Engineer: How does a nanobody grip exposed beta strands, where greasy side chains lie beside polar groups that give up water on binding? The target is a PqqD family chaperone of lasso peptide biosynthesis, from Paenibacillus.

Target: MAANTAITSTDKIIQAQGGLVTDMDGEKVMMSITNGKYYSLGEVGSRIWELAASPVSMEDIVSALLQEYEVDPAACRTEVAMFLEQLRREGLIHVAPAERL

Starting nanobody: EVQLQESGGGLVQAGGSLRLSCAASGSNFRILVEGWYRQAPGKQREVVAVISDGGETEYVDSVKGRFTISRDNAKNTVYLQMNSLKPEDTAVYYCNVLVATRGLRMEWGKGTLVTVSS

This is the structural model for those sequences.
């Protein structure tokens, strides 16, 4: 894992294991056993989390959100990047370089 | 407001088993996650096991394979089956619920002492 390196648009993101996720009125609430903490993701964050159930790039996450929400593309990219860095910092996702085919 | 009633603690020899129960009651709350935490003398309270309203479970590594959390949704009761107990499992065990009201709130039981002798 490339610690302290910003997530690139082609890196693969996937949900970390070992947490528990539940739904509160359509929004995800997560429990981290390691951190001993609960996290409320909100509507868009919950969608990002769902997209990361299988390996996905930040580029693909942004594309999916632009199809589903009326948001500015540049703002979307910035906000997704910030959110993914927060999840990575908390150990809730893993980030790996794109697999070379 | 939710009320938590714990039972099942006690003294047991190493290698033995205990089953803890926690019944939740009250009005107009929705339980999202239930769990067991423990606090050994001189240590911080730690999570032991949690179960979601959908039945997914997670455990701290030190109890995997020995402890099982389960829930009876109709009774709002969560259980912790503790097998192959070790002296290091000695602690006050607390029932905890994460409830949805106007936001997220954790509610705690009073705790039940589990003592495992060698």
């Amino acid at each position: 894992m490339a610690a302290n390196t910003a997530i690139t648009s082609t890196d693969k993101i996937i949900q970390a294991q070992g947490g528990l996720v539940t739904d509160m009125d359509g929004e995800k609430v997560m429990m981290s056993i390691t951190n001993g903490k609960y996290y409320s993701l909100g509507e868009v964050g919950s969608r990002i989390w769902e997209l990361a159930a299988s390996p996905v790039s930040m580029e693909d996450i942004v594309s999916a959100l632009l199809q589903e929400y009326e948001v500015d593309p540049a703002a979307c990219r910035t906000e997704v990047a910030m959110f993914l860095e927060q999840l990575r910092r908390e150990g809730l996702i893993h980030v790996a370089p794109a697999e070379r085919l | 407001e939710v009320q938590l009633q714990e039972s099942g603690g006690g003294l047991v020899q190493a290698g033995g088993s205990l089953r803890l129960s926690c019944a939740a009651s009250g009005s107009n709350f929705r339980i999202l996650v239930e769990g067991w935490y423990r606090q050994a003398p001189g240590k911080q309270r730690e999570v032991v096991a949690v179960i979601s309203d959908g039945g997914e479970t997670e455990y701290v590594d030190s109890v995997k394979g020995r402890f099982t959390i389960s829930r009876d949704n109709a009774k709002n009761t969560v259980y912790l089956q503790m097998n192959s107990l070790k002296p290091e499992d000695t602690a006050v065990y607390y029932c905890n619920v994460l409830v949805a009201t106007r936001g997220l709130r954790m509610e705690w039981g009073k705790g039940t002492l589990v003592t495992v002798s060698s």

Analyst: It has to cover the greasy parts without stranding the polar ones. Every structure here, and every verdict on whether binding rises, falls or holds, is computed rather than measured. Numbering is sequential along each chain, with no antibody scheme. Each round is compared with the parent sequence, the best design so far.

Engineer: Rate V33P as positive, negative or null for affinity.

Analyst: Strongly negative, the prediction says. Val33 in CDR1 rests against the target's Tyr38, and with proline no reliable binding pose emerges. Proline removes a backbone NH and restricts the chain, which may distort this stretch. Valine stays.

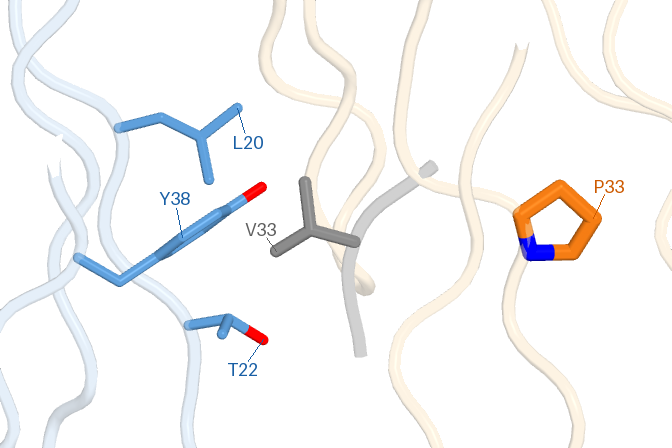
V33P is overlaid on the parent's pose, with the old side chain gray, the new one orange, and target Leu20, Thr22 and Tyr38 blue. Here and below, any dashes link polar atoms that lie close in one sampled model; the discussion ignores those that don't recur across predictions.

Engineer: Would I51L make the binder better?

Analyst: Probably not; it looks worse, and the model cannot place it confidently. Ile51 in CDR2 only grazes the target's Leu20, so contacts explain little. Its beta-branched shape may support the binder's own strand.

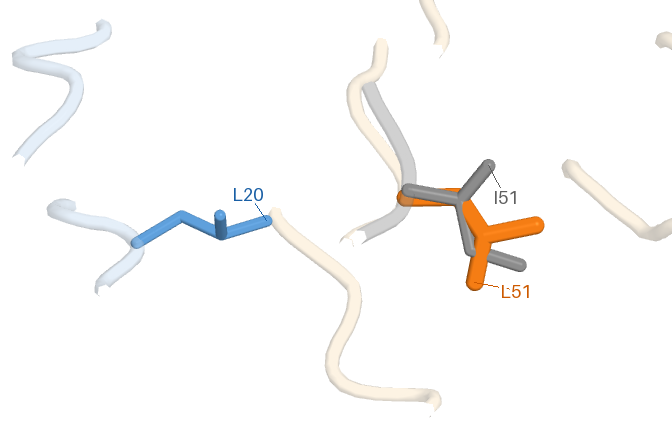
I51L is shown beside target Leu20.

Engineer: Would you expect L32T to destabilise the complex?

Analyst: Yes, a large destabilisation is predicted. Leu32 in CDR1 lies against the target's Met24, while the threonine variant has no dependable pose. A shorter, more polar side chain probably covers that methionine poorly.

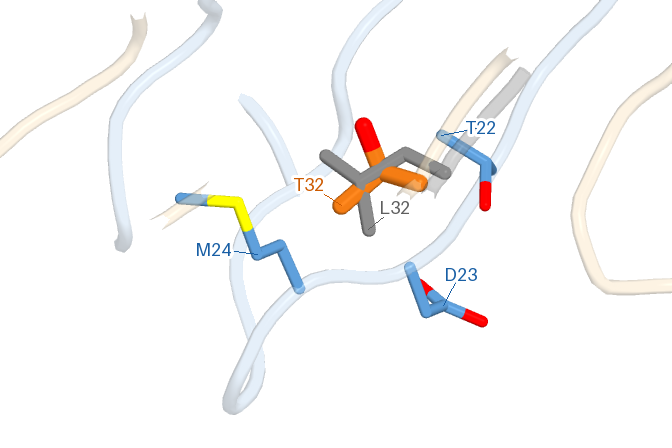
L32T is shown with target Thr22, Asp23 and Met24.

Engineer: How does S52I+G54S rate for affinity?

Analyst: Null, by prediction. In CDR2, Ile52 meets the target's Leu20 as serine does, and position 54 makes no lasting contact either way. The binder's Val50 gains target Ile33 while its Glu58 loses target Gly19. Extra hydrophobic bulk seems to buy nothing here, and the parent sequence stands.

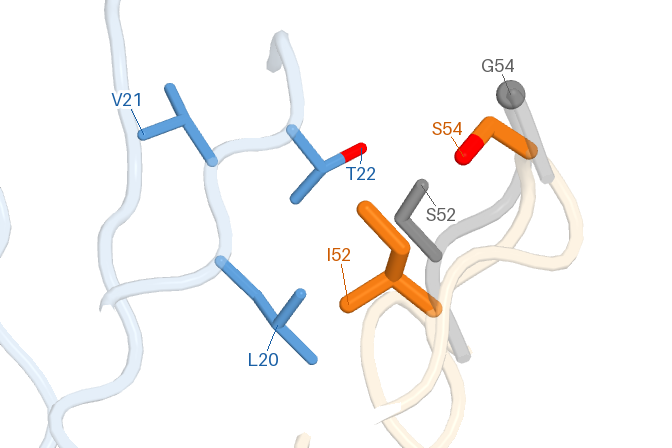
S52I+G54S is shown near target Leu20, Val21 and Thr22.

Engineer: Would V50M+E58I improve the binder?

Analyst: Probably not; it looks worse. In the parent's CDR2, Val50 touches target Leu20 and Met31, and Glu58 lies across target Gly18, Gly19, Leu20 and Ile33. The variant's placement is uncertain. Methionine may crowd the patch, or isoleucine may lack glutamate's reach, but the two effects cannot be separated.

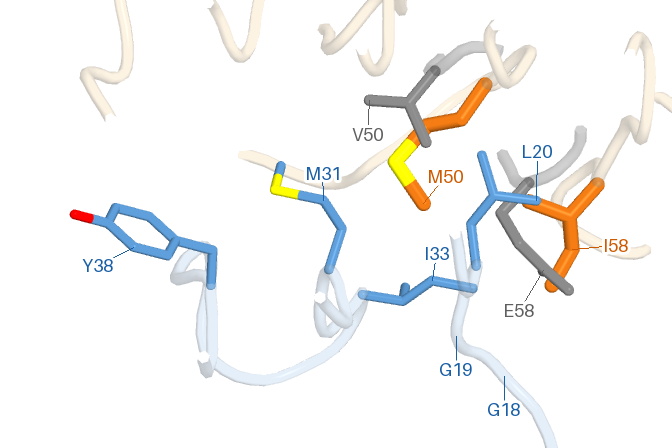
V50M+E58I is shown with target Gly18, Gly19, Leu20, Met31, Ile33 and Tyr38.

Engineer: Should L98N+A100M destabilise the complex?

Analyst: Yes, severely in the prediction, leaving no trustworthy pose. In the parent's CDR3, Leu98 sits against target Tyr38 and Ala100 just brushes target Met24. Asparagine would be a poorer nonpolar partner for the ring, and methionine needs more room than alanine. Either could be responsible.

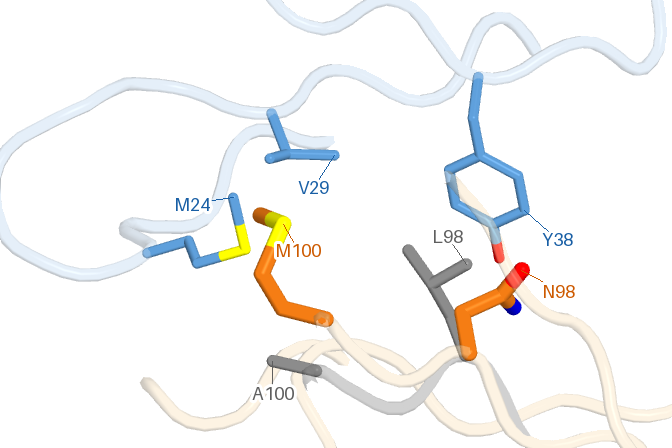
L98N+A100M is overlaid on the parent's pose near target Met24, Val29 and Tyr38.

Engineer: Rate L32S+E58D for affinity.

Analyst: Strongly negative, as computed, with no settled pose. Both side chains shorten, so Ser32 may fall short of target Met24, and Asp58 of the patch around target Leu20. This agrees with L32T, though aspartate may contribute too.

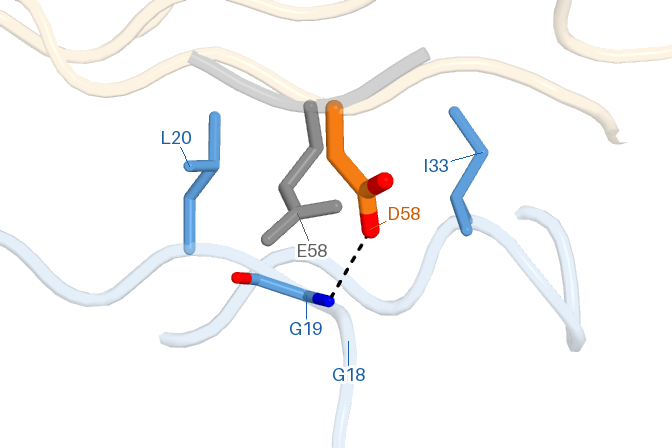
The E58D change is shown with target Gly18, Gly19, Leu20 and Ile33.

Engineer: Would M106E make the binder better?

Analyst: Probably, yes; it is predicted to improve. Glu106 in CDR3 keeps methionine's contact with target Tyr38, and the binder's Asn96 gains a hydrogen bond to that tyrosine. Glutamate's methylenes can lie against a ring while its charged tip stays hydrated, which may suit this spot. M106E joins the parent sequence.

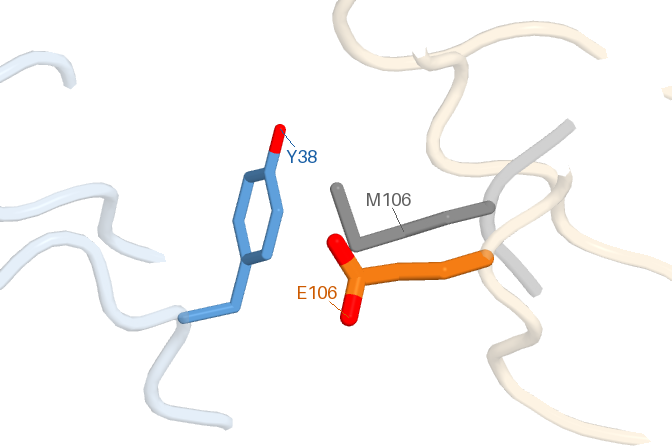
M106E is shown beside target Tyr38.

Engineer: Would you expect T57M to destabilise the complex?

Analyst: No, predicted stability stays about the same. Either residue at this CDR2 position only skims target Leu20. The binder's Glu56 now contacts that leucine, without evident benefit, so threonine stays.

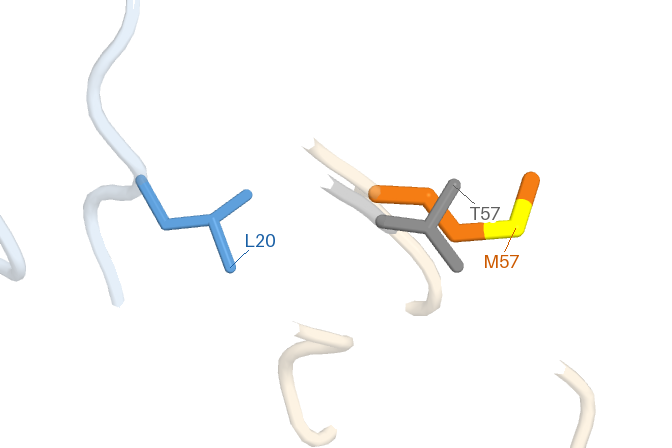
T57M is shown near target Leu20.

Engineer: Is S52L+L104E positive, negative or null for affinity?

Analyst: Negative, the model suggests. Leu104 in CDR3 covers target Met24 and Val29; glutamate keeps Met24 and hydrogen-bonds to target Ser40, but gives up Val29. Leu52 still meets target Leu20, while the binder's Val50 loses that contact and its Val47 gains target Gly36. The new bond may not repay the lost hydrophobic packing, though neither change is isolated.

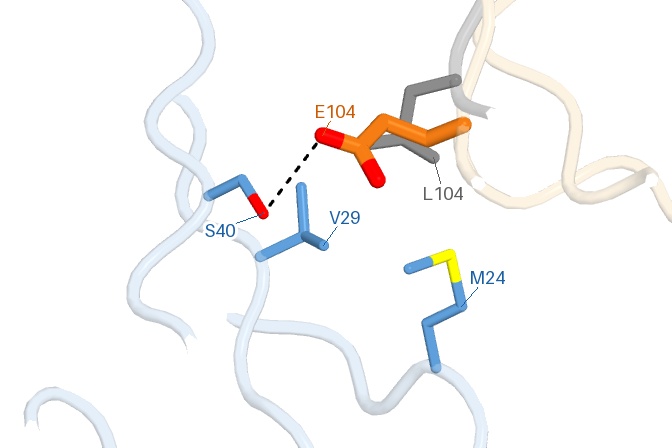
The L104E change is shown with target Met24, Val29 and Ser40.

Engineer: Would V50L+I51A give a better binder?

Analyst: Probably not; it looks worse. Leu50 keeps target Leu20 and Met31 and adds Ile33, while position 51 remains marginal. Around them, the binder's Val33 shifts from target Tyr38 to Met31, and its Val47 from target Met31 to Gly36. Its Leu104 reaches Tyr38, but its Asn96 loses the hydrogen bond there. One side chain touching more can apparently come with a poorer overall fit.

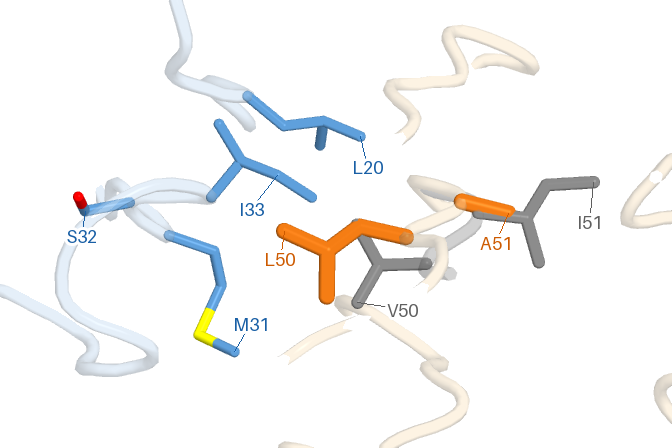
V50L+I51A is shown with target Leu20, Met31, Ser32 and Ile33.

Engineer: Is Y59S likely to destabilise the complex?

Analyst: No, stability is expected to hold. Tyr59 in CDR2 hardly reaches target Ile33, and the same goes for serine, so the ring seems to add little to the interface. The parent sequence is unchanged.

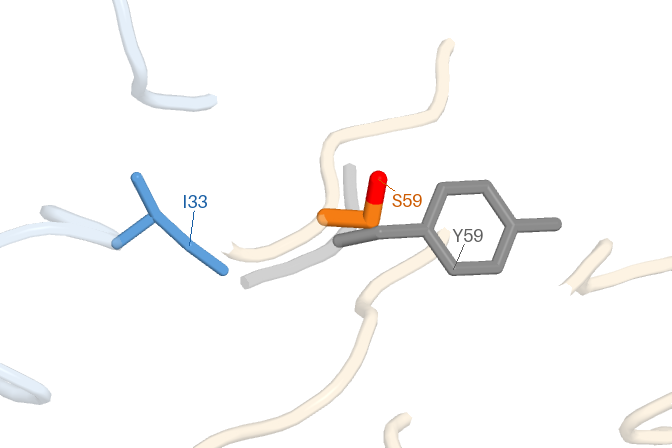
Y59S is shown near target Ile33.

Engineer: Rate S52Y+E106F for affinity.

Analyst: Strongly negative in the prediction, with no convincing pose. The parent's Ser52 touches target Leu20, and its Glu106 touches target Tyr38. Aromatic rings may overfill either spot, and phenylalanine also removes a glutamate already favored over methionine. How the loss divides is unclear.

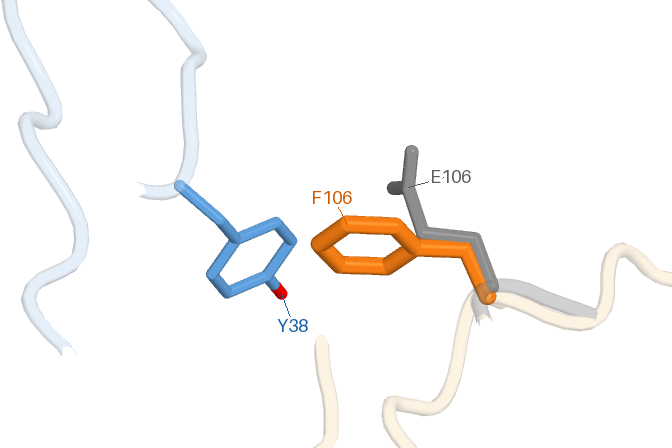
The E106F change is overlaid on the parent's pose beside target Tyr38.

Engineer: Would D53Q make the binder better?

Analyst: Probably not; it looks unchanged. Asp53 in CDR2 hydrogen-bonds to target Thr22, whereas glutamine merely brushes Thr22 and its neighbour Asp23. That bond may be worth little because water can replace it. Aspartate stays.

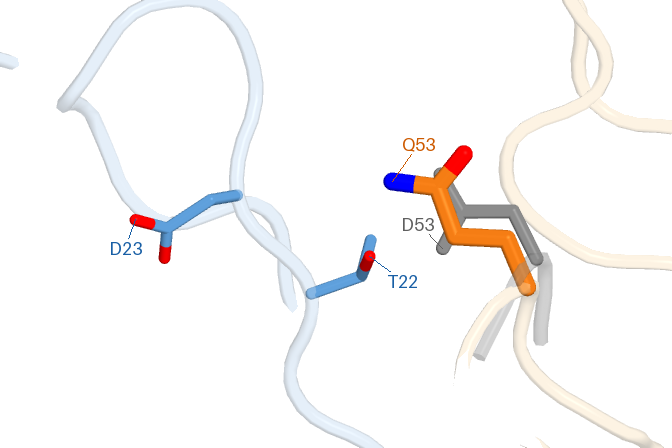
D53Q is shown with target Thr22 and Asp23.

Engineer: Would you expect L32F+Y59R to destabilise the complex?

Analyst: No, computed stability is about level. Phe32 covers target Met24 as leucine does, and Arg59 remains at the fringe of target Ile33. Position 32 therefore seems to accept another large hydrophobe. The binder's Asn96 loses its bond to target Tyr38, which cautions against crediting that bond alone for the M106E result. Neither change is kept.

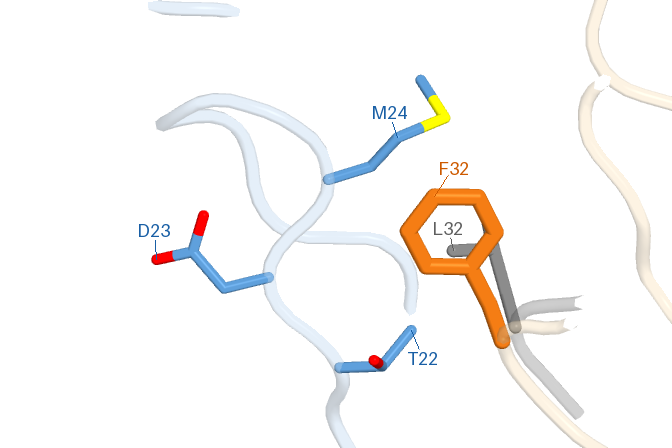
The L32F change is shown with target Thr22, Asp23 and Met24.

Engineer: How does S52N+A100K rate for affinity?

Analyst: Positive, by prediction. Asn52 retains the contact with target Leu20, adds packing and a hydrogen bond with target Thr22, and bonds to the backbone of target Val21. Lys100 lies against target Met24, as Ala100 does in the current parent. The binder's Asp53 loses its Thr22 bond, and its Leu104 loses target Val29. An amide pairing with a strand's backbone is a plausible explanation, but lysine's long chain may help too. Both enter the parent sequence.

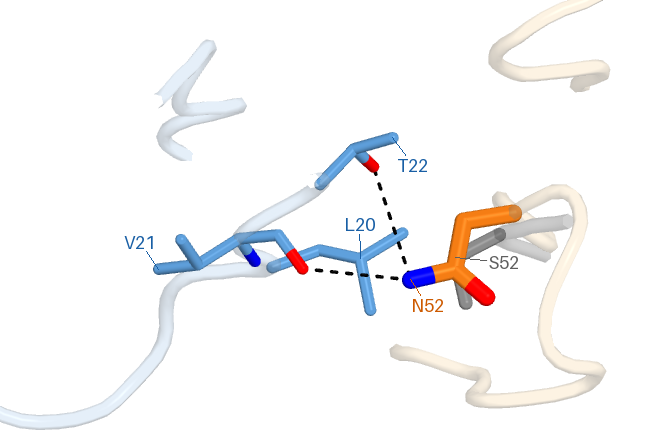
The S52N change is shown with target Leu20, Val21 and Thr22.

Engineer: Would G103H improve the binder?

Analyst: Probably not; it looks the same. Neither residue at this CDR3 position holds a consistent contact with the target, and glycine stays.

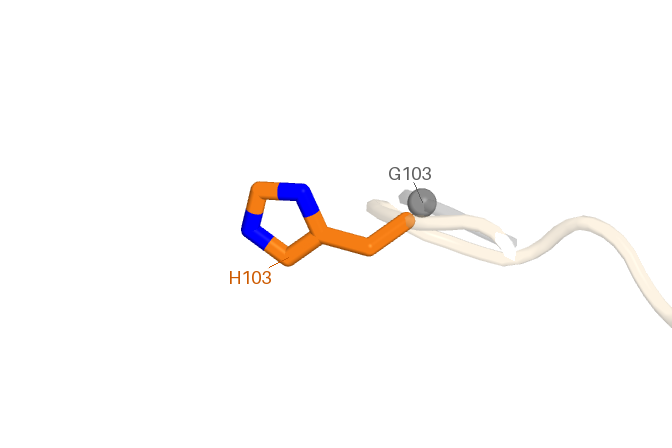
G103H is shown with no target residue close enough to draw.

Engineer: Would you expect V33F to destabilise the complex?

Analyst: No, the complex is predicted to be stabilised. Valine meets only target Tyr38, whereas Phe33 spans target Leu20, Val21, Thr22, Val29, Met30, Met31 and Tyr38. The ring appears to fill a largely hydrophobic space across the strands. The binder's Arg30 and Tyr37 gain hydrogen bonds to the target backbone at Asp23 and Gly36 respectively. Its Val47 also reaches Gly36, while its Asn52 loses the bond to target Thr22. V33F is kept.

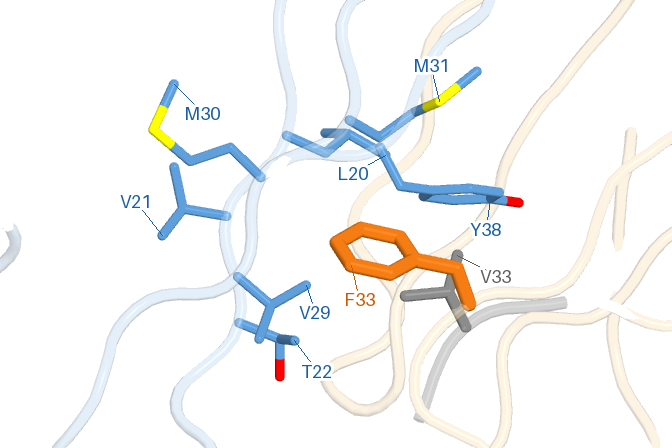
V33F is shown with target Leu20, Val21, Thr22, Val29, Met30, Met31 and Tyr38.

Engineer: Which design ranks highest overall?

Analyst: The one carrying V33F+S52N+A100K+M106E. It is predicted to be far better than the start, with moderate confidence in the modelled interface.

Its sequence: EVQLQESGGGLVQAGGSLRLSCAASGSNFRILFEGWYRQAPGKQREVVAVINDGGETEYVDSVKGRFTISRDNAKNTVYLQMNSLKPEDTAVYYCNVLVKTRGLREEWGKGTLVTVSS

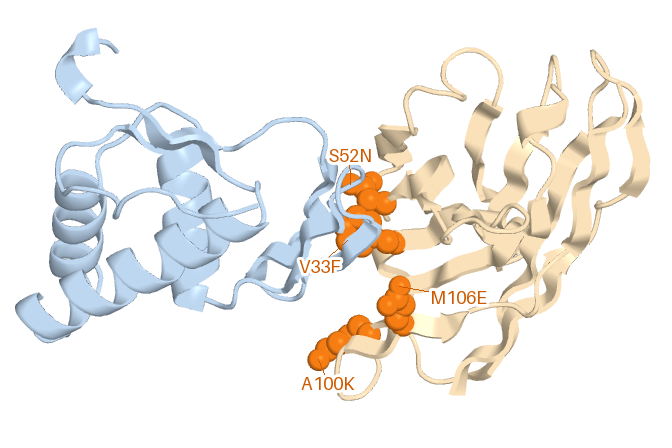
The whole final complex shows the target in pale blue and the binder in pale orange, with side chains that differ from the start as orange spheres.

Engineer: What does this target want from a binder?

Analyst: The predictions favor a hydrophobic centre. That means phenylalanine at binder position 33 across the strands, leucine or phenylalanine at 32 over target Met24, Leu98 against target Tyr38, and Leu104 over target Met24 and Val29. The binder's Val50 and framework Val47 together cover target Leu20, Met31 and Ile33.

Around that centre they favor polar side chains. The binder's Asn52, Arg30 and Tyr37 bond to target backbone, and Arg30 forms a salt bridge with target Asp25, though positions 30 and 37 are never varied. Its Glu58, Lys100 and Glu106 offer carbon chains for packing with charged ends. Asn52 and Lys100 are supported only as a pair, and the changes tried at 53, 54, 57, 59 and 103 make little difference.

The predictions argue against proline at binder position 33, small polar residues at 32 and leucine at 51. From paired changes, and so less certainly, they also discourage enlarging Val50, replacing Glu58, making 98 or 104 polar, and placing aromatic rings at both 52 and 106.